# Substitutions in a nanobody designed against the FtsN SPOR domain

The target was the SPOR domain of the Escherichia coli cell division protein FtsN: KKDERRWMVQCGSFRGAEQAETVRAQLAFEGFDSKITTNNGWNRVVIGPVKGKENADSTLNRLKMAGHTNCIRLA

The starting binder was a nanobody, numbered sequentially rather than by an antibody scheme: ELQLVESGGGLVQAGGSLTVSCAASGDISNFIAMGWSRQAPGKERELVAEINSGGSIKYADTVKGRFTISRDNAKNTLYLQMNSLKPEDTAMYYCAAAIRERGRPVLHWGQGTQVTVSG

Predicted starting complex, target first:
Amino acid sequence: KKDERRWMVQCGSFRGAEQAETVRAQLAFEGFDSKITTNNGWNRVVIGPVKGKENADSTLNRLKMAGHTNCIRLA
Amino acid sequence: ELQLVESGGGLVQAGGSLTVSCAASGDISNFIAMGWSRQAPGKERELVAEINSGGSIKYADTVKGRFTISRDNAKNTLYLQMNSLKPEDTAMYYCAAAIRERGRPVLHWGQGTQVTVSG
Repeated sequence: KKDERRWMVQCGSFRGAEQAETVRAQLAFEGFDSKITTNNGWNRVVIGPVKGKENADSTLNRLKMAGHTNCIRLA
Repeated sequence: ELQLVESGGGLVQAGGSLTVSCAASGDISNFIAMGWSRQAPGKERELVAEINSGGSIKYADTVKGRFTISRDNAKNTLYLQMNSLKPEDTAMYYCAAAIRERGRPVLHWGQGTQVTVSG
């Protein structure tokens, strides 16, 4: 039985766009596909949407193993 | 369009040294981050060294004190000096650059250069 919900994994939120771009670039060097979304003046580095909680948890584990321990899963 | 061309890989004895280079075909002064990643067979790609536009440098724990990243802005070239090499440093080494282009970050890669450490 698969979870069909879409999940996001956020790895940072920044007022400065270049700060967000730096985090995105670091993630890119490590093989993580991410994007920056801007809302109310915050630039967020997010991976997703990923289909299913198990895929989102796998992504978090890979991020943690790569040293990104501050990423959070968002519904 | 920025292109990255790596060179300097090869076979080296454990304990030895090697410098790999990454020549950029255009202006790299507007980069967000540049650096080196590596991938050994059967392993995930990992960061080796990164320098950002502000000059901050980050190294993987496994290479700290042994590897040095540097760049020569006049030559548009990024370097990785590798000292005290170990067999576990064997990997394909990739140059990478993150650059804002037309309002979006664009990742550029080199083709990779093989470094093999024997002994």

Every structure and effect on binding described here was predicted by computation, not measured.

## Candidate 1: N30D, M34I and P105V

The bottom line on N30D, M34I and P105V was essentially unchanged predicted binding. The first two substitutions lay in the binder's CDR1 loop and the last in CDR3. Neither this candidate nor the starting design could be placed reliably on the target, so there were no contacts to compare. The starting design remained the incumbent, the best so far.

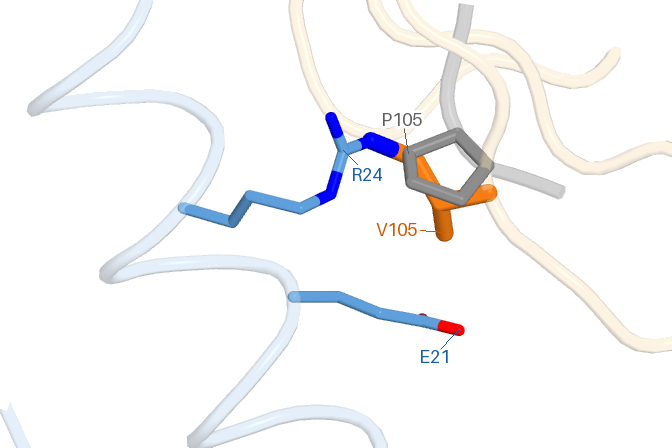
P105V with target Glu21 and Arg24, showing the old side chain in gray, the new in orange and target residues in blue. The close-ups each come from a single predicted structure, whose polar contacts are dashed; a bond that most other predictions lack is treated as absent in the text.

## Candidate 2: A33I and P105W

Given A33I and P105W, the binder was predicted to bind better. A credible binding mode emerged, with Ile33 of CDR1 resting against target Gln26 and Phe29. Trp105 of CDR3 hydrogen-bonded to target Glu21 and lay across Arg24, Ala25 and Ala28. The larger hydrophobic side chains plausibly covered more of this helical surface, though neither could be credited alone. Both were carried forward.

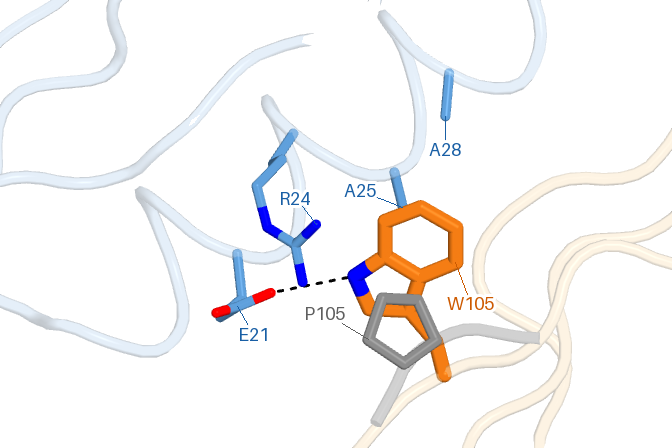
P105W with target Glu21, Arg24, Ala25 and Ala28, the old binder overlaid on the new pose.

## Candidate 3: I33F, I99V and W105V

For I33F, I99V and W105V, the computed verdict was stabilizing for binding. Binder Phe33 kept the contacts with target Gln26 and Phe29 and also reached Ala25. Binder Val105 traded the tryptophan's contacts for packing against target Glu18 and Glu21, with a backbone hydrogen bond to the latter. CDR3 position 99 had no consistent contact before or after.

Elsewhere, binder Ser37 gained a hydrogen bond to the backbone of target Phe29, and binder Arg104 a salt bridge to target Glu21. Binder Leu107 took over from binder Ile32 against target Ala25. The smaller valine may have let CDR3 settle differently, but its effect was not isolated. This became the incumbent.

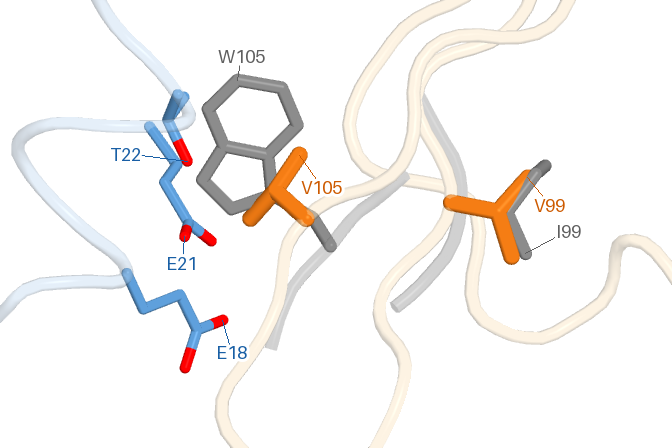
W105V and I99V with target Glu18, Glu21 and Thr22, the old binder overlaid on the new pose.

## Candidate 4: R104H

When the binder took on R104H, its predicted engagement with the target was slightly enhanced. The arginine's salt bridge to target Glu21 gave way to a hydrogen bond and close packing with the same residue. A compact polar ring may have fitted there a little better than a long, flexible charged chain. His104 was kept.

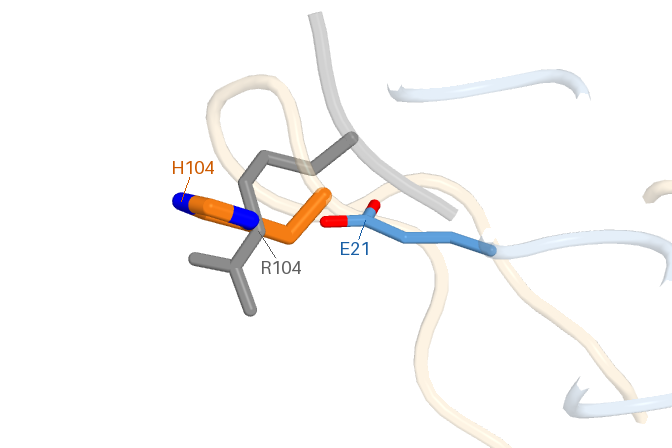
R104H with target Glu21.

## Candidate 5: H104R and V105L

The upshot of H104R and V105L was far poorer predicted binding. Binder Arg104 did not recover its earlier salt bridge and had no steady partner. Binder Leu105 touched target Glu21 and Ala25 but lost the Glu18 contact and the backbone hydrogen bond.

New contacts, including a salt bridge from binder Arg100 to target Glu21, came with losses, including that between binder Glu44 and target Arg62. Since arginine alone had been only slightly inferior, leucine was the likelier cause. The incumbent stood.

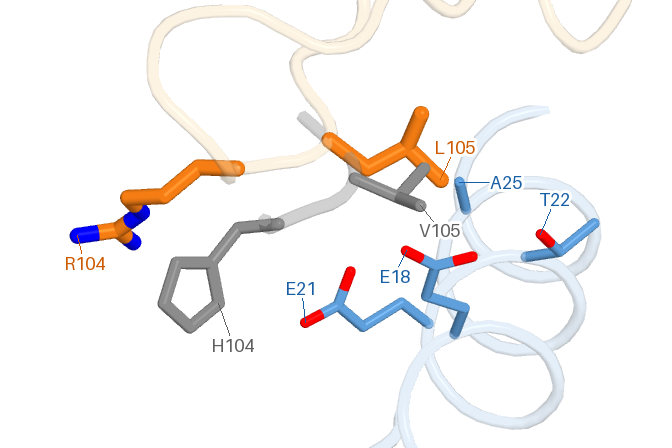
V105L and H104R with target Glu18, Glu21, Thr22 and Ala25.

## Candidate 6: V105K and L107P

With V105K and L107P, the binder was expected to bind far worse. These CDR3 positions had covered target Glu18, Glu21 and Ala25, and now no dependable pose remained. Lysine might seem suited to the glutamates, but its length, or proline's constraint on the backbone, could have disrupted the loop. Neither was kept.

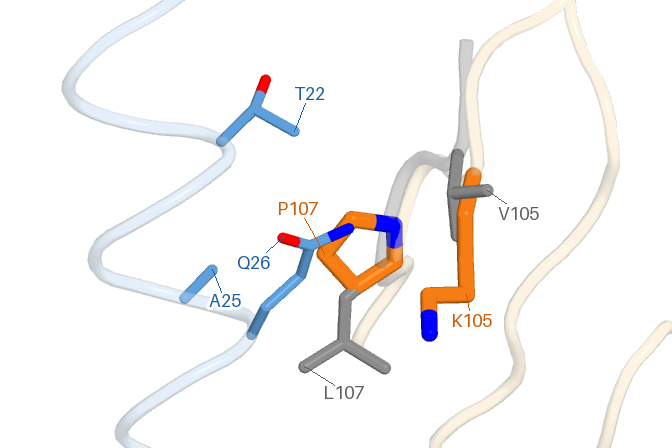
L107P and V105K with target Thr22, Ala25 and Gln26, the old binder overlaid on the new pose.

## Candidate 7: V105L

The computed verdict on V105L alone was strongly destabilizing for binding. Valine had nestled against target Glu18 and Glu21, whereas leucine left the binder's placement uncertain. Leucine is longer and branches farther from the backbone, so shape seemed to matter beyond hydrophobicity. This supported the reading of candidate 5, and Val105 stayed.

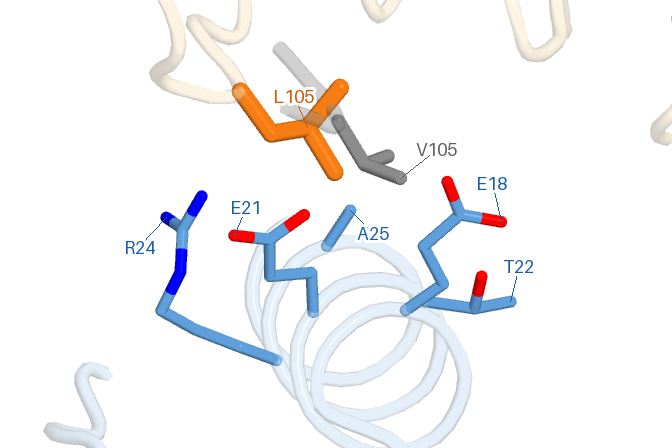
V105L with target Glu18, Glu21, Thr22, Arg24 and Ala25.

## Candidate 8: F33Q and H104Y

Once the binder took on F33Q and H104Y, its modelled engagement was severely impaired. No convincing complex formed. Glutamine put a polar amide where a ring had met target Phe29, and tyrosine may have been too bulky beside target Glu21. Their effects could not be separated, and both were dropped.

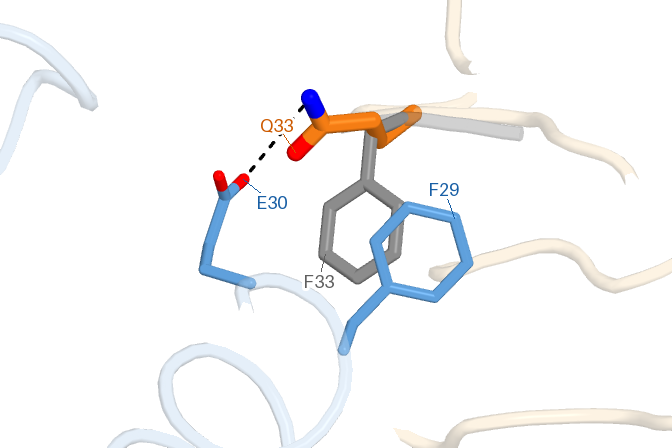
F33Q with target Phe29 and Glu30, the old binder overlaid on the new pose.

## Candidate 9: V99I, H104R and V105L

The bottom line on V99I, H104R and V105L was much poorer predicted binding. Binder positions 104 and 105 had both held target Glu21, and the pose was now unresolved. Restoring isoleucine at position 99, which had made no lasting contact, did not rescue the pair from candidate 5. The incumbent was retained.

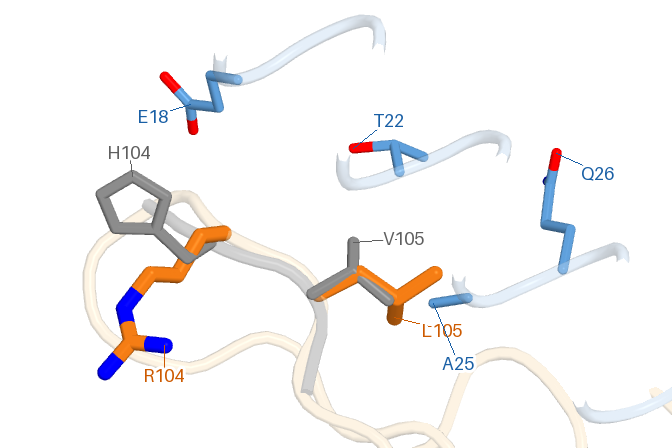
V105L and H104R with target Glu18, Thr22, Ala25 and Gln26, the old binder overlaid on the new pose.

## Candidate 10: K58T, A96M and R100Y

Given K58T, A96M and R100Y, the binder was predicted to bind far worse. Thr58 in CDR2 lost the lysine's salt bridge to target Glu30. In CDR3, Tyr100 still touched target Glu18 but could not pair with its charge.

Binder Met96 met target Phe29, as alanine had, while binder Ser37, Leu47 and Glu50 lost their packing against that ring. Lost charge pairing and crowding could each have outweighed the contacts gained elsewhere. None of the substitutions was kept.

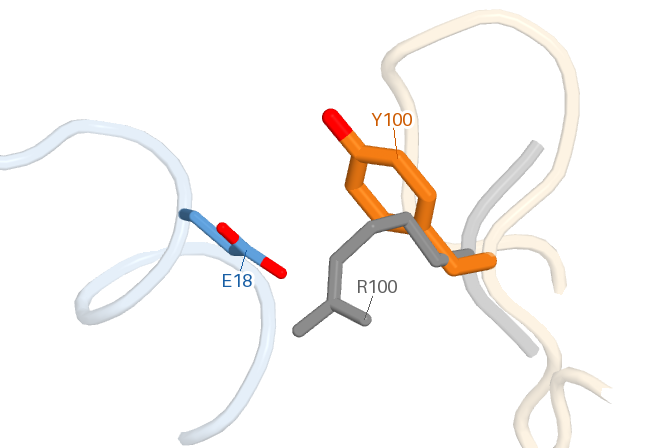
R100Y with target Glu18.

## Candidate 11: F33L

For F33L, the computed verdict was roughly neutral for binding. Leucine retained target Gln26 and Phe29 but not Ala25. Other contacts shifted: binder Glu50 lost its hydrogen bond to target Gln26, while binder Leu47 gained one between its backbone and that of target Phe29. An aromatic ring appeared dispensable at position 33, but without a gain, Phe33 stayed.

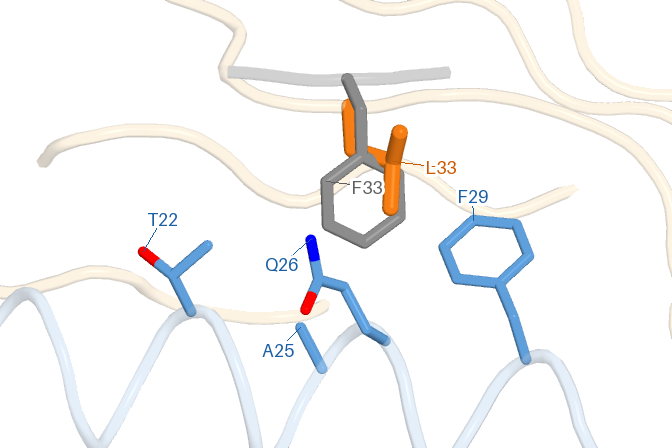
F33L with target Thr22, Ala25, Gln26 and Phe29.

## Candidate 12: F33V

With F33V, the binder's predicted engagement was impaired. Valine reached only target Phe29, giving up Ala25 and Gln26. The losses elsewhere matched those tolerated with leucine, which pointed to valine's short reach as the likely problem. The incumbent held.

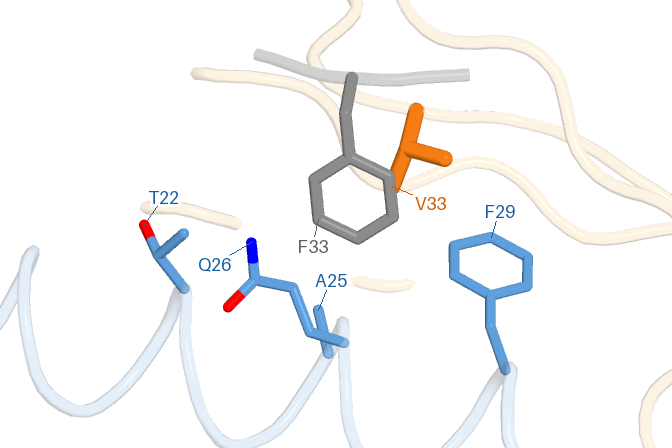
F33V with target Thr22, Ala25, Gln26 and Phe29.

## Candidate 13: I32S, F33L and V105R

The net result of I32S, F33L and V105R was far poorer predicted binding. The binder no longer had a trustworthy pose. Its Ile32 had only grazed target Thr22, and F33L alone had been tolerated, so suspicion fell on the long arginine replacing Val105. That remained an inference, and the candidate was set aside.

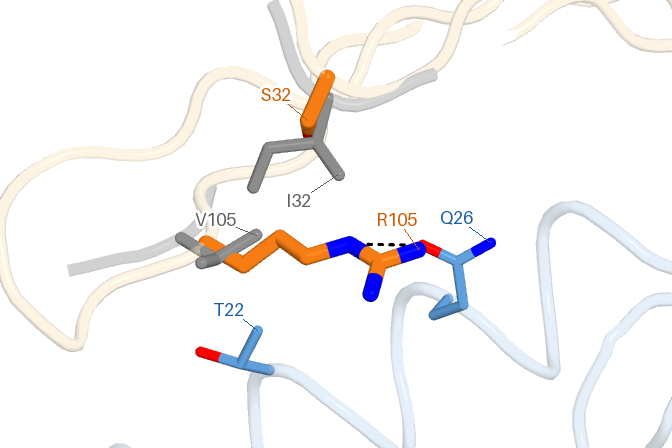
V105R and I32S with target Thr22 and Gln26, the old binder overlaid on the new pose.

## Candidate 14: F33M

Given F33M, the binder was expected to bind about as well as before. Methionine, flexible and nonpolar, spanned target Ala25, Gln26 and Phe29 as phenylalanine had. Binder Arg45 and Leu47 gained contacts while binder Ser37 and Glu50 lost some. Hydrophobic reach again seemed sufficient, and the incumbent was unchanged.

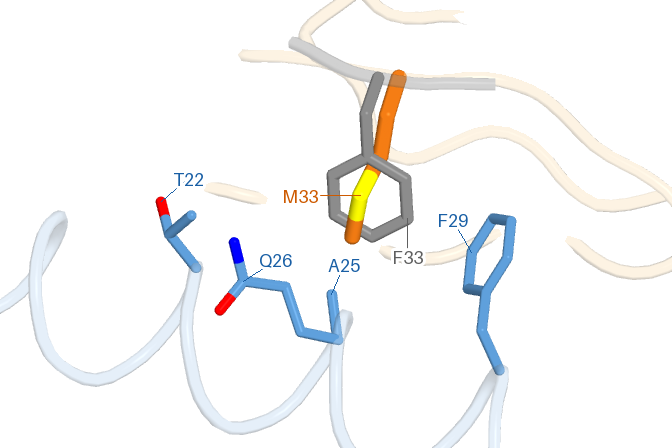
F33M with target Thr22, Ala25, Gln26 and Phe29.

## Candidate 15: F33Y and G103N

The computed verdict on F33Y and G103N was strongly destabilizing for binding. Binder Tyr33 kept the ring's contacts and added hydrogen bonds to the backbone of target Ala25 and Gln26. In CDR3, Gly103 had brushed target Glu18 and Glu21, while asparagine brushed only Glu21.

These contacts did not explain so large a drop. Burying a hydroxyl or losing glycine's backbone freedom might have been costly. Neither substitution was kept.

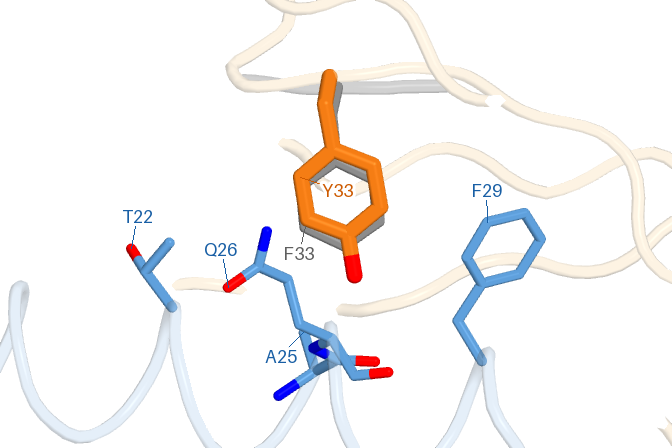
F33Y with target Thr22, Ala25, Gln26 and Phe29.

## Candidate 16: A96L

When the binder took on A96L, its predicted engagement was greatly impaired. Leucine still met target Phe29, but binder Ser37 and Glu50 lost their packing against the ring, echoing candidate 10. Those losses had been tolerated with F33M, so they were not a full explanation. Extra bulk beside target Phe29 may itself have strained the fit, and Ala96 stayed.

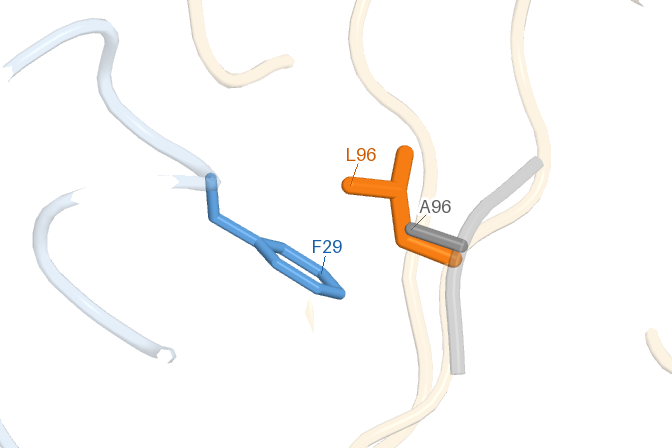
A96L with target Phe29.

## The final design and what the target favored

Candidate 4 was the best overall, carrying A33F, I99V, R104H and P105V relative to the start. Its predicted binding was far better than the starting design's, with moderate confidence in the interface.

Its sequence was: ELQLVESGGGLVQAGGSLTVSCAASGDISNFIFMGWSRQAPGKERELVAEINSGGSIKYADTVKGRFTISRDNAKNTLYLQMNSLKPEDTAMYYCAAAVRERGHVVLHWGQGTQVTVSG

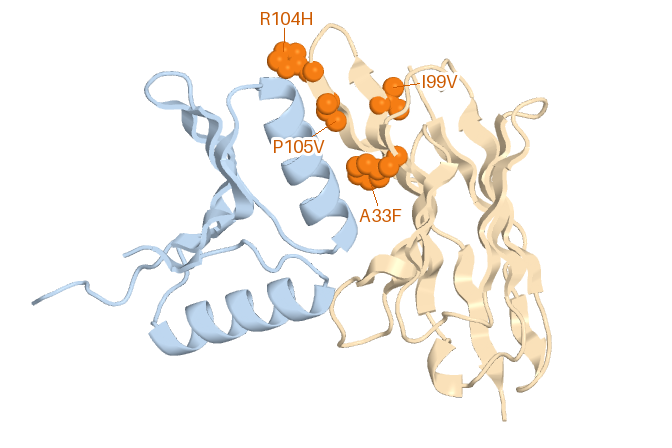
The final complex, with the target pale blue, the binder pale orange and side chains that differ from the start as orange spheres.

The predictions favored a nonpolar surround for target Phe29, supplied by binder Phe33 and Ala96 with framework Leu47 and Trp109, while binder Leu107 covered target Ala25. Binder position 33 needed hydrophobic reach: phenylalanine, leucine and methionine served about equally, and valine fell short. Position 96 did best as a small alanine.

Against target Glu18 and Glu21, the predictions favored a compact valine at binder position 105 and, slightly, histidine over arginine at 104. Salt bridges joined binder Glu44, Lys58 and Arg100 to target Arg62, Glu30 and Glu18, respectively, and looked worth preserving, though none was tested alone.

The clearest changes to avoid were leucine at binder position 96 or 105 and, less severely, valine at 33. Long cationic residues at 105, polar residues at 33, Asn103, Tyr104 and Pro107 fared poorly in the predictions too, but were tried only alongside other substitutions.